A binder for this site on an ACT domain-containing protein from Micrococcales had to satisfy the backbone hydrogen bonds of an exposed strand edge while covering nonpolar surfaces on both sides of it, with charged residues at the rim. All structures and outcomes described here were computed with a structural model and have not been verified by measurement.

Target sequence: MNVGERWVVLVRGADRPGTLTALTSVFSTRGVSFESLATGAVDGDVGTIAVTFRTSTRRQQLLVRTVERLSVVRSVEVYSADDPAVRAAGVVRLPDGVAFMPPSDTTVLWSGDASAGRPVLVEGSLADVTAVVGRAREQGATMTAVMVLGV

Starting minibinder, 91 residues: GIKLLESSKERVPSRGITYYFDFLSHKTKQGKEITIALLAIYKNDKLIDVSADPLTKNLSEEDEKEAQEVHLAALQAAIAAAKAKEAELAQ

Folding the sequences together gives this model.
Amino acid sequence: MNVGERWVVLVRGADRPGTLTALTSVFSTRGVSFESLATGAVDGDVGTIAVTFRTSTRRQQLLVRTVERLSVVRSVEVYSADDPAVRAAGVVRLPDGVAFMPPSDTTVLWSGDASAGRPVLVEGSLADVTAVVGRAREQGATMTAVMVLGV
Amino acid sequence: GIKLLESSKERVPSRGITYYFDFLSHKTKQGKEITIALLAIYKNDKLIDVSADPLTKNLSEEDEKEAQEVHLAALQAAIAAAKAKEAELAQ
Repeated sequence: MNVGERWVVLVRGADRPGTLTALTSVFSTRGVSFESLATGAVDGDVGTIAVTFRTSTRRQQLLVRTVERLSVVRSVEVYSADDPAVRAAGVVRLPDGVAFMPPSDTTVLWSGDASAGRPVLVEGSLADVTAVVGRAREQGATMTAVMVLGV
Repeated sequence: GIKLLESSKERVPSRGITYYFDFLSHKTKQGKEITIALLAIYKNDKLIDVSADPLTKNLSEEDEKEAQEVHLAALQAAIAAAKAKEAELAQ
């Protein structure tokens, strides 16, 4: 059983609180824990929700079919979390005196001054941002987040 | 209830970005402490993204369900606050 594949689902639907509630109810009812939720661009009365979760391919397909049938949902797009088109943001705060050094095999844009104890904002593919944040955790990061932005 | 552990406002002027980074905690009915990261990003005073990232892993089934409900509530509150701030910036 493939329990470990990570998916990103982009849901376009009515821009109102009921849409998030309906969407998360589908996940809860099926026992699929989401790893992150984000809401982004709004175009008129249509909003985009990004959901990151881990499940088998078969369960992902069944879950997506259920989401597609919700009256508030206009469309659903599915991506592997490893797809370089999946964009993400990360935020890290390193201990005082620890330099922020993204791994050389990642391609990220970053802003901030970790030497001043301020958070650093990291942007790139979900895979690269995850790697950068993982390195920061190994260096003793005091606060971290990884958030999917979409595609 | 939900407690605010830390809040940061950061600016990247060269890119027109301001972001708000909040860390929240909640103690579940079973007594487990869960944490949530909230991120709101603005570009040129327009809201472009609001996110909730549940940070606590390996929860019991009961705590996981409670955590999902708390994450949803925190995200909805963050969206409302971010939209209110965007309207304030437009004045």

In the starting design, binder strand 4 paired with target L37 and T39. The binder's sheet lay over target V91, P119, L121 and M147, and its helix ran past target L20 and F34. Each candidate was made from, and compared with, the best design so far. All substitutions were in the binder.

Introduced into the starting design, F21E and F23L in strand 2 produced a large loss in predicted binding. Binder F21 had rested against target V91, P119 and A145, and F23 against target M143. The candidate could not be placed reliably. Burying a carboxylate in that nonpolar patch would plausibly be costly, although the two substitutions were not separated.

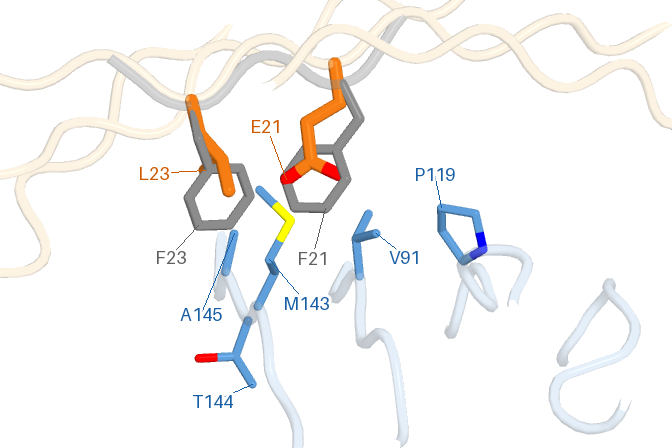
F21E and F23L, laid onto the earlier pose near target V91, P119 and M143, with old side chains gray, new ones orange and target residues blue. These views use one predicted model apiece and draw its polar contacts as dashes; the discussion ignores those that don't recur across predictions.

E6R in strand 1 and R15A in the following loop were flagged for a large predicted affinity loss. Binder E6 had formed a salt bridge with target R93, while R15 had engaged target L109, S111 and E123. No dependable pose emerged, so disrupted charge pairing was only an inferred cause.

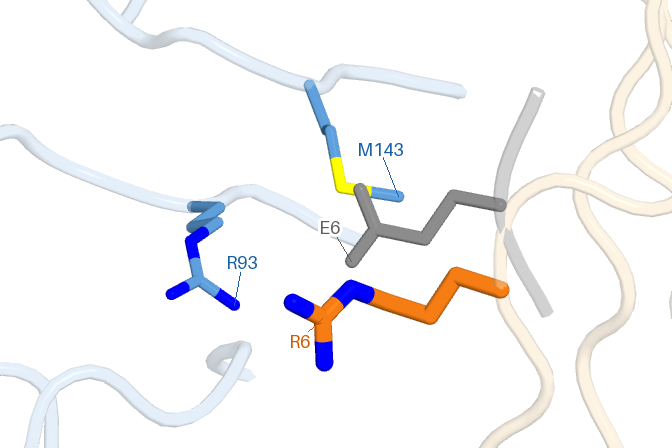
E6R beside target R93 and M143.

Computed affinity following D49N in strand 4 and L75F in the helix turned out much higher. The new amide kept the contact with target L149 and added a hydrogen bond to its backbone. The phenyl ring retained leucine's contacts with target L20 and L37 and extended to A38 and T39. Better polar pairing, fuller packing or both could have explained the gain. Both substitutions were carried forward.

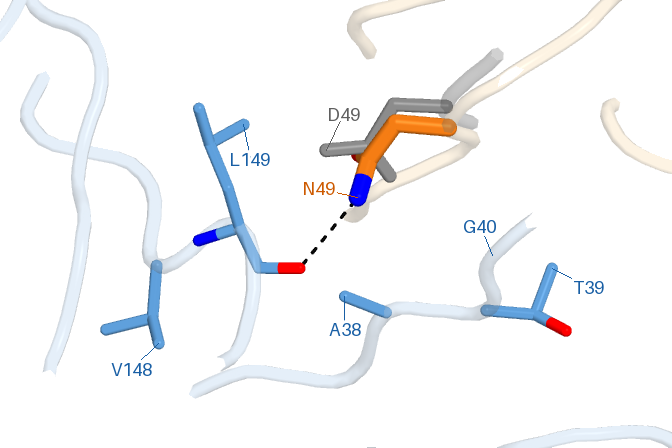
D49N near target T39, V148 and L149.

E6K with the helix substitution Q68V was a probable impairment in the model. Lysine placed a positive charge beside target R93, replacing the salt bridge. Binder Q68 had touched target S33 and hydrogen-bonded to the F34 backbone, whereas valine, lacking a polar group, met target T24 instead. Either lost polar interaction may have mattered.

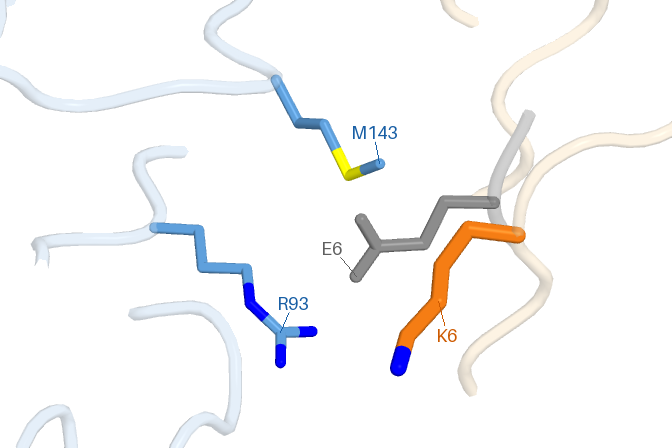
E6K beside target R93 and M143.

Introduced into the best design so far, F23W and N49F produced a large loss in modelled binding. Tryptophan added target V91 and A145 to the M143 and T144 contacts of binder F23. Phenylalanine at position 49 lay against target G40 and L149 but gave up the hydrogen bond to the L149 backbone. The extra aromatic surface apparently did not compensate for that loss or for possible crowding.

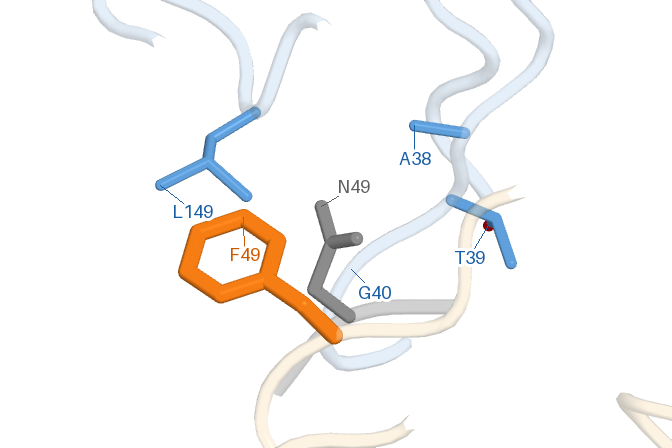
N49F near target G40 and L149.

E6K and E10I, both in strand 1, were flagged as leaving predicted affinity about the same. The salt bridges to target R93 and R118 disappeared, while isoleucine settled against target P119. New nonpolar contact may have offset the poorer electrostatics. Neither substitution was retained from this candidate.

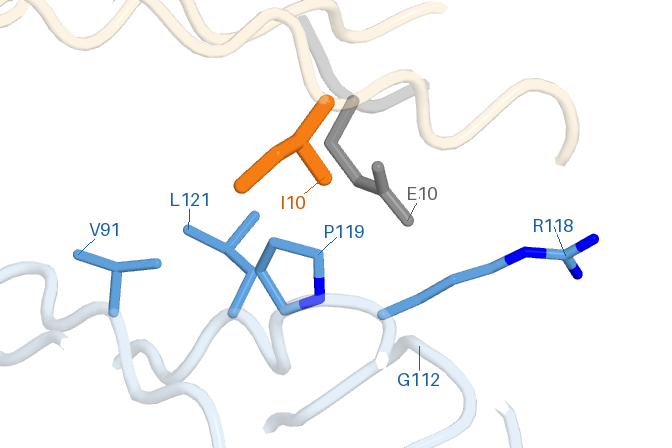
E10I near target R118, P119 and L121.

Predicted affinity following I48V and S51F in strand 4 turned out much lower. Binder I48 had paired through its backbone with target A41, which valine only grazed. The ring at position 51 reached target S36, A38 and V146 as well as M147, but binder N49 lost its hold on target L149. This suggested that bulk in the middle of the strand disturbed its neighbours.

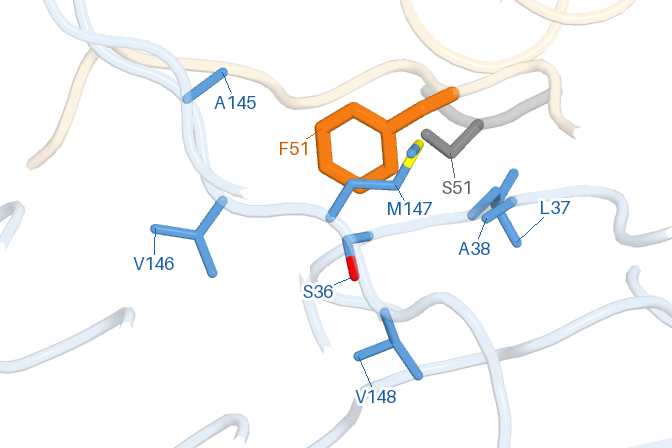
S51F among target S36, A38, V146 and M147.

E10I combined with I17K in strand 2 was modelled as a probable improvement. Binder position 10 exchanged its salt bridge with target R118 for nonpolar contacts with P119 and L121. Position 17, previously without a lasting partner, formed a salt bridge with target E123. Unlike the earlier E10I candidate, this one also preserved binder E6, so the gain could not be assigned to lysine alone. Both substitutions were carried forward.

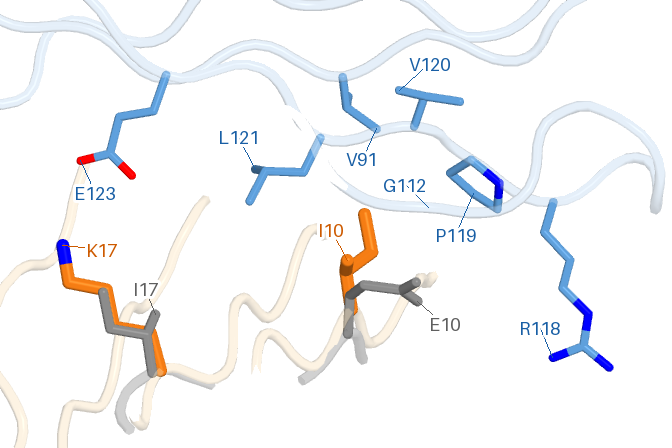
E10I and I17K near target R118, P119, L121 and E123.

Placed in strand 4, N49Q and S51L produced a loss in predicted binding. Glutamine kept the hydrogen bond to the target L149 backbone and added one to T39. Leucine touched target A38, M147 and L149, but could not reproduce the serine hydroxyl's bond to the target V148 backbone. Its size may also have been awkward so close to the paired strands.

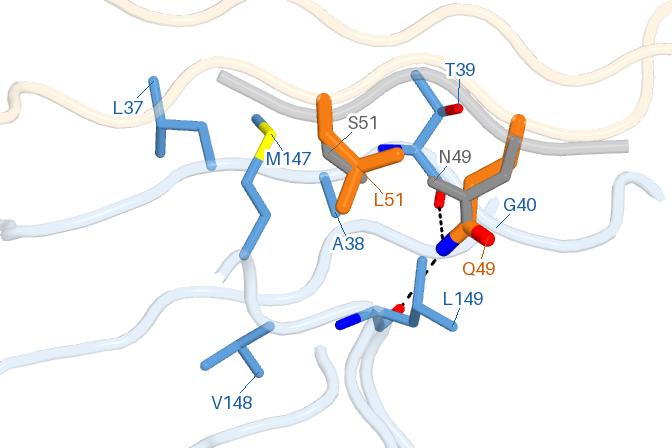
S51L and N49Q near target A38, T39, M147, V148 and L149.

Y19H in strand 2 and L72K in the helix registered as roughly neutral for computed affinity. Histidine preserved tyrosine's contact with target L121 and its hydrogen bond to E123. Lysine lost target T24 but still lay along L20, presumably using its aliphatic stem in place of leucine. The pair was not adopted.

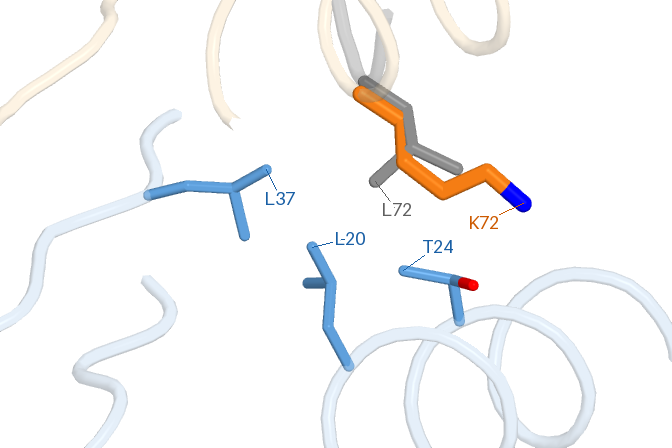
L72K near target L20, T24 and L37.

Modelled affinity following R15G and S51T turned out lower. Glycine removed the binder loop's contact with target L109 and may have made the loop more flexible. Threonine touched target A38 and M147 but, despite its hydroxyl, did not keep serine's bond to the V148 backbone. Even one added methyl group might have been unwelcome there.

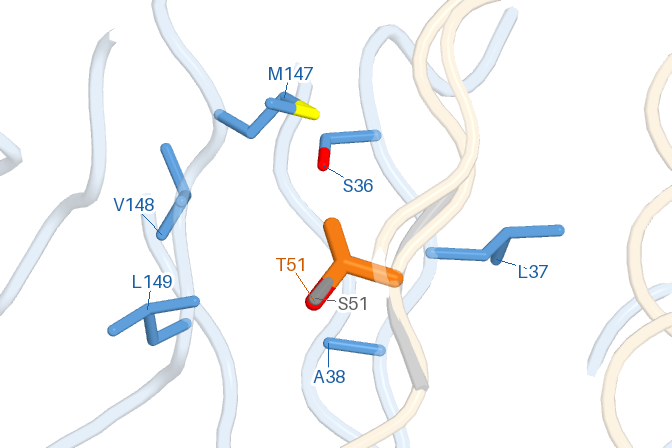
S51T near target A38, M147 and V148.

V50F in strand 4 with I79V in the helix was a likely setback for predicted binding. Binder position 50 kept its backbone hydrogen bond with target T39, and the ring gained no target contact. Shortening binder I79 removed its contact with the same threonine, which may have left the strand edge less well covered.

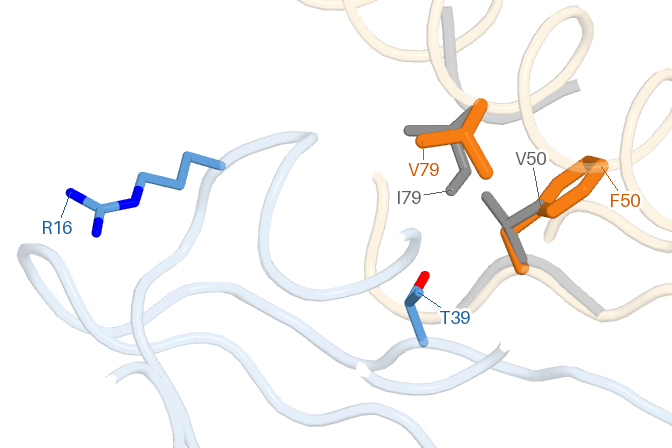
V50F and I79V near target R16 and T39.

Introduced into the helix, E61V and Q68I produced a loss in computed binding. Binder position 61 had no persistent target partner before or after. Q68 had hydrogen-bonded to target S33 and rested on F34, whereas isoleucine merely brushed F34. As with Q68V, loss of the amide was a reasonable explanation.

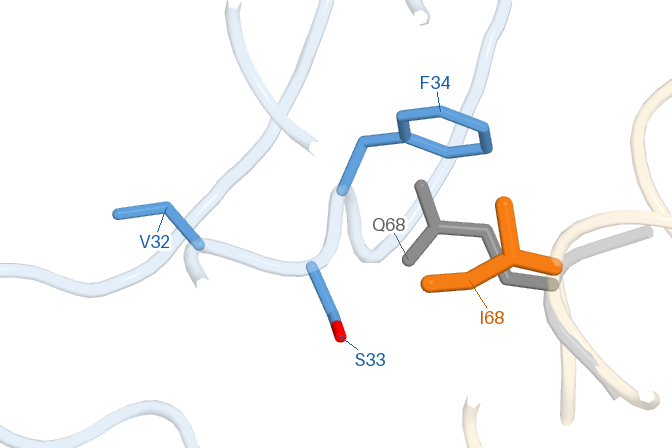
Q68I beside target V32, S33 and F34.

E6F in strand 1 and D53F in strand 4 were flagged for a predicted affinity loss. The first ring contacted target R93, P119 and M143 but forfeited the salt bridge. The second added target E35 to S36 and M147, while binder P54 lost E35 and binder S51 lost M147. Aromatic bulk seemed a poor exchange for charge in these partly polar surroundings.

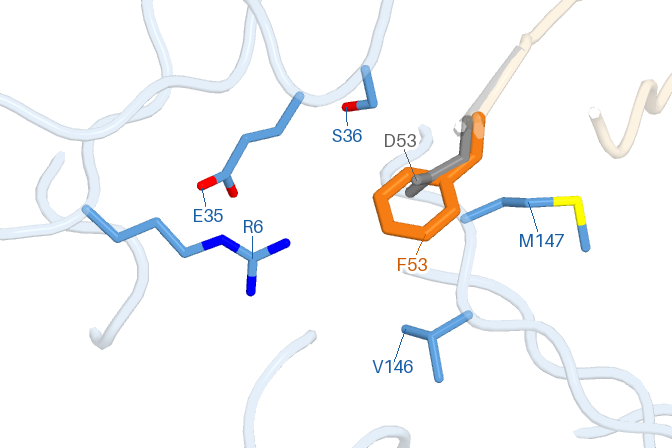
D53F near target E35, S36 and M147.

Predicted affinity following K17L and the loop substitution L55I turned out essentially unchanged. Leucine gave up the salt bridge to target E123, but binder R15 took it over, a plausible compensation. Binder position 55 made only glancing contact near target T144 with either side chain. The best design so far was kept.

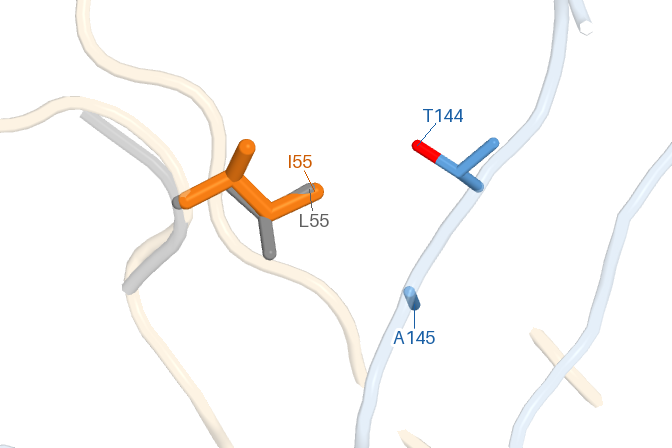
L55I beside target T144 and A145.

S8I in strand 1 with P54L in strand 4 was a probable improvement in modelled binding. Isoleucine turned a marginal approach to target P119 into nonpolar packing. Binder P54 had simply rested against target E35, whereas leucine formed a backbone hydrogen bond with it. Proline lacks an amide hydrogen, so its replacement plausibly let the strand pairing extend. Both substitutions were carried forward, although binder S51 lost its contacts with target M147 and V148.

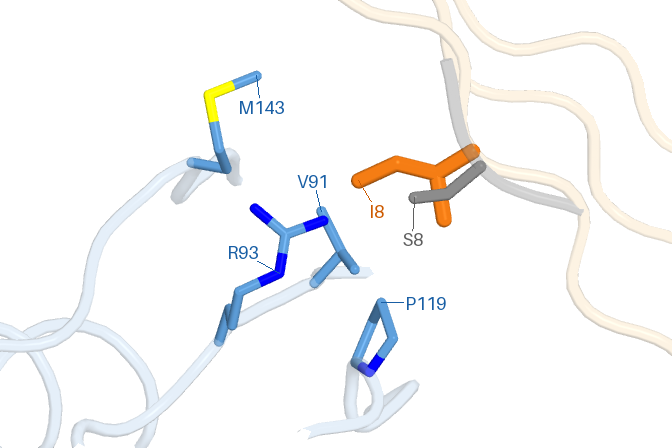
S8I near target V91, R93, P119 and M143.

Added to the best design so far, D53R and Q68N produced no net change in predicted binding. Arginine gained a hydrogen bond to the target V146 backbone but approached the like charge of target R6, effects that may have cancelled. Asparagine stayed against target S33 and F34 and hydrogen-bonded to S33, consistent with a shorter amide sufficing. Neither was retained.

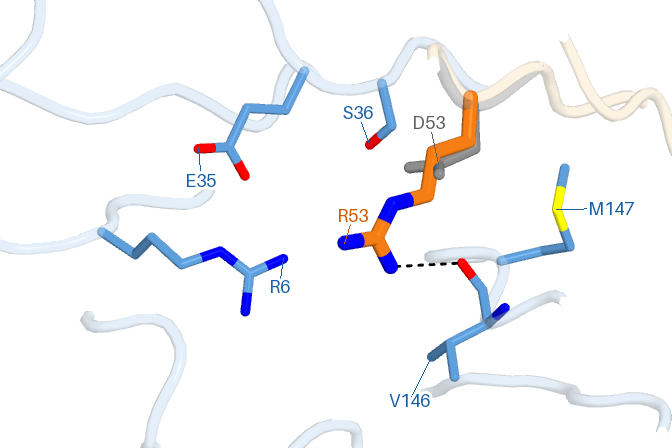
D53R near target R6, S36, V146 and M147.

F23V in strand 2 and H71F in the helix were flagged as making little difference to computed affinity. Valine withdrew from target V91, M143, T144 and A145, while the new ring at position 71 added target E35 and L37 to F34 and S36. Packing gained on one side may have balanced packing lost on the other. The pair was not adopted.

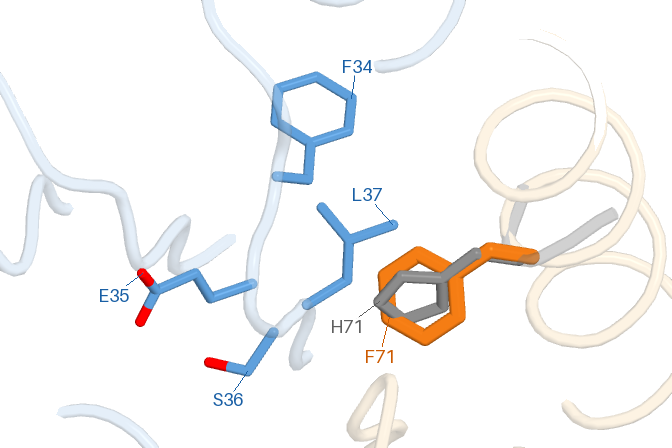
H71F beside target F34, E35, S36 and L37.

The best design overall carried S8I, E10I, I17K, D49N, P54L and L75F. It ranked far above the starting design in predicted binding, and its interface was modelled with confidence.

Final sequence: GIKLLESIKIRVPSRGKTYYFDFLSHKTKQGKEITIALLAIYKNDKLINVSADLLTKNLSEEDEKEAQEVHLAAFQAAIAAAKAKEAELAQ

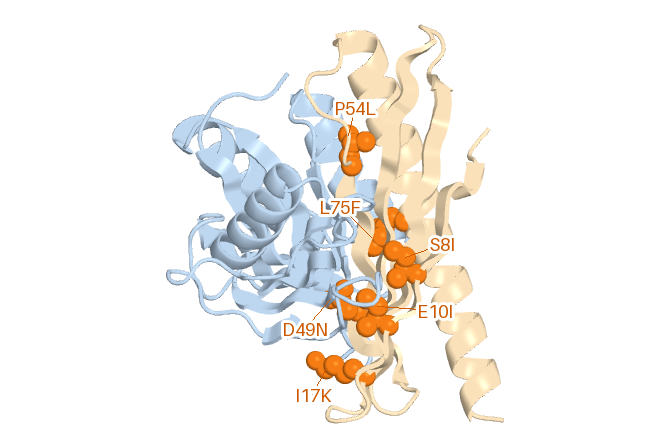
The final complex, with the target pale blue, the binder pale orange and side chains that differ from the start as orange spheres.

Taken together, the predictions favored a binder strand whose positions 48, 50, 52 and 54 paired through the backbone with target A41, T39, L37 and E35, without proline at 54. On one side, binder I8, I10, Y19, F21 and F23 covered the largely nonpolar surface around target V91, P119, L121 and M143. On the other, binder F75 and I79 covered target L20, L37 and T39. The favored polar groups were an acid at binder position 6 facing target R93, asparagine at 49 for the target L149 backbone, an amide at 68 near target S33 and F34, and a hydrogen-bonding or basic partner for target E123.

Because substitutions came in pairs, these individual preferences remained inferences. The predictions disfavored candidates with a charge at binder position 21, a residue larger than serine at 51, an aliphatic residue at 68, or a shortened side chain at 15 or 79. Added bulk generally fared poorly where it displaced a hydrogen bond to the target's backbone.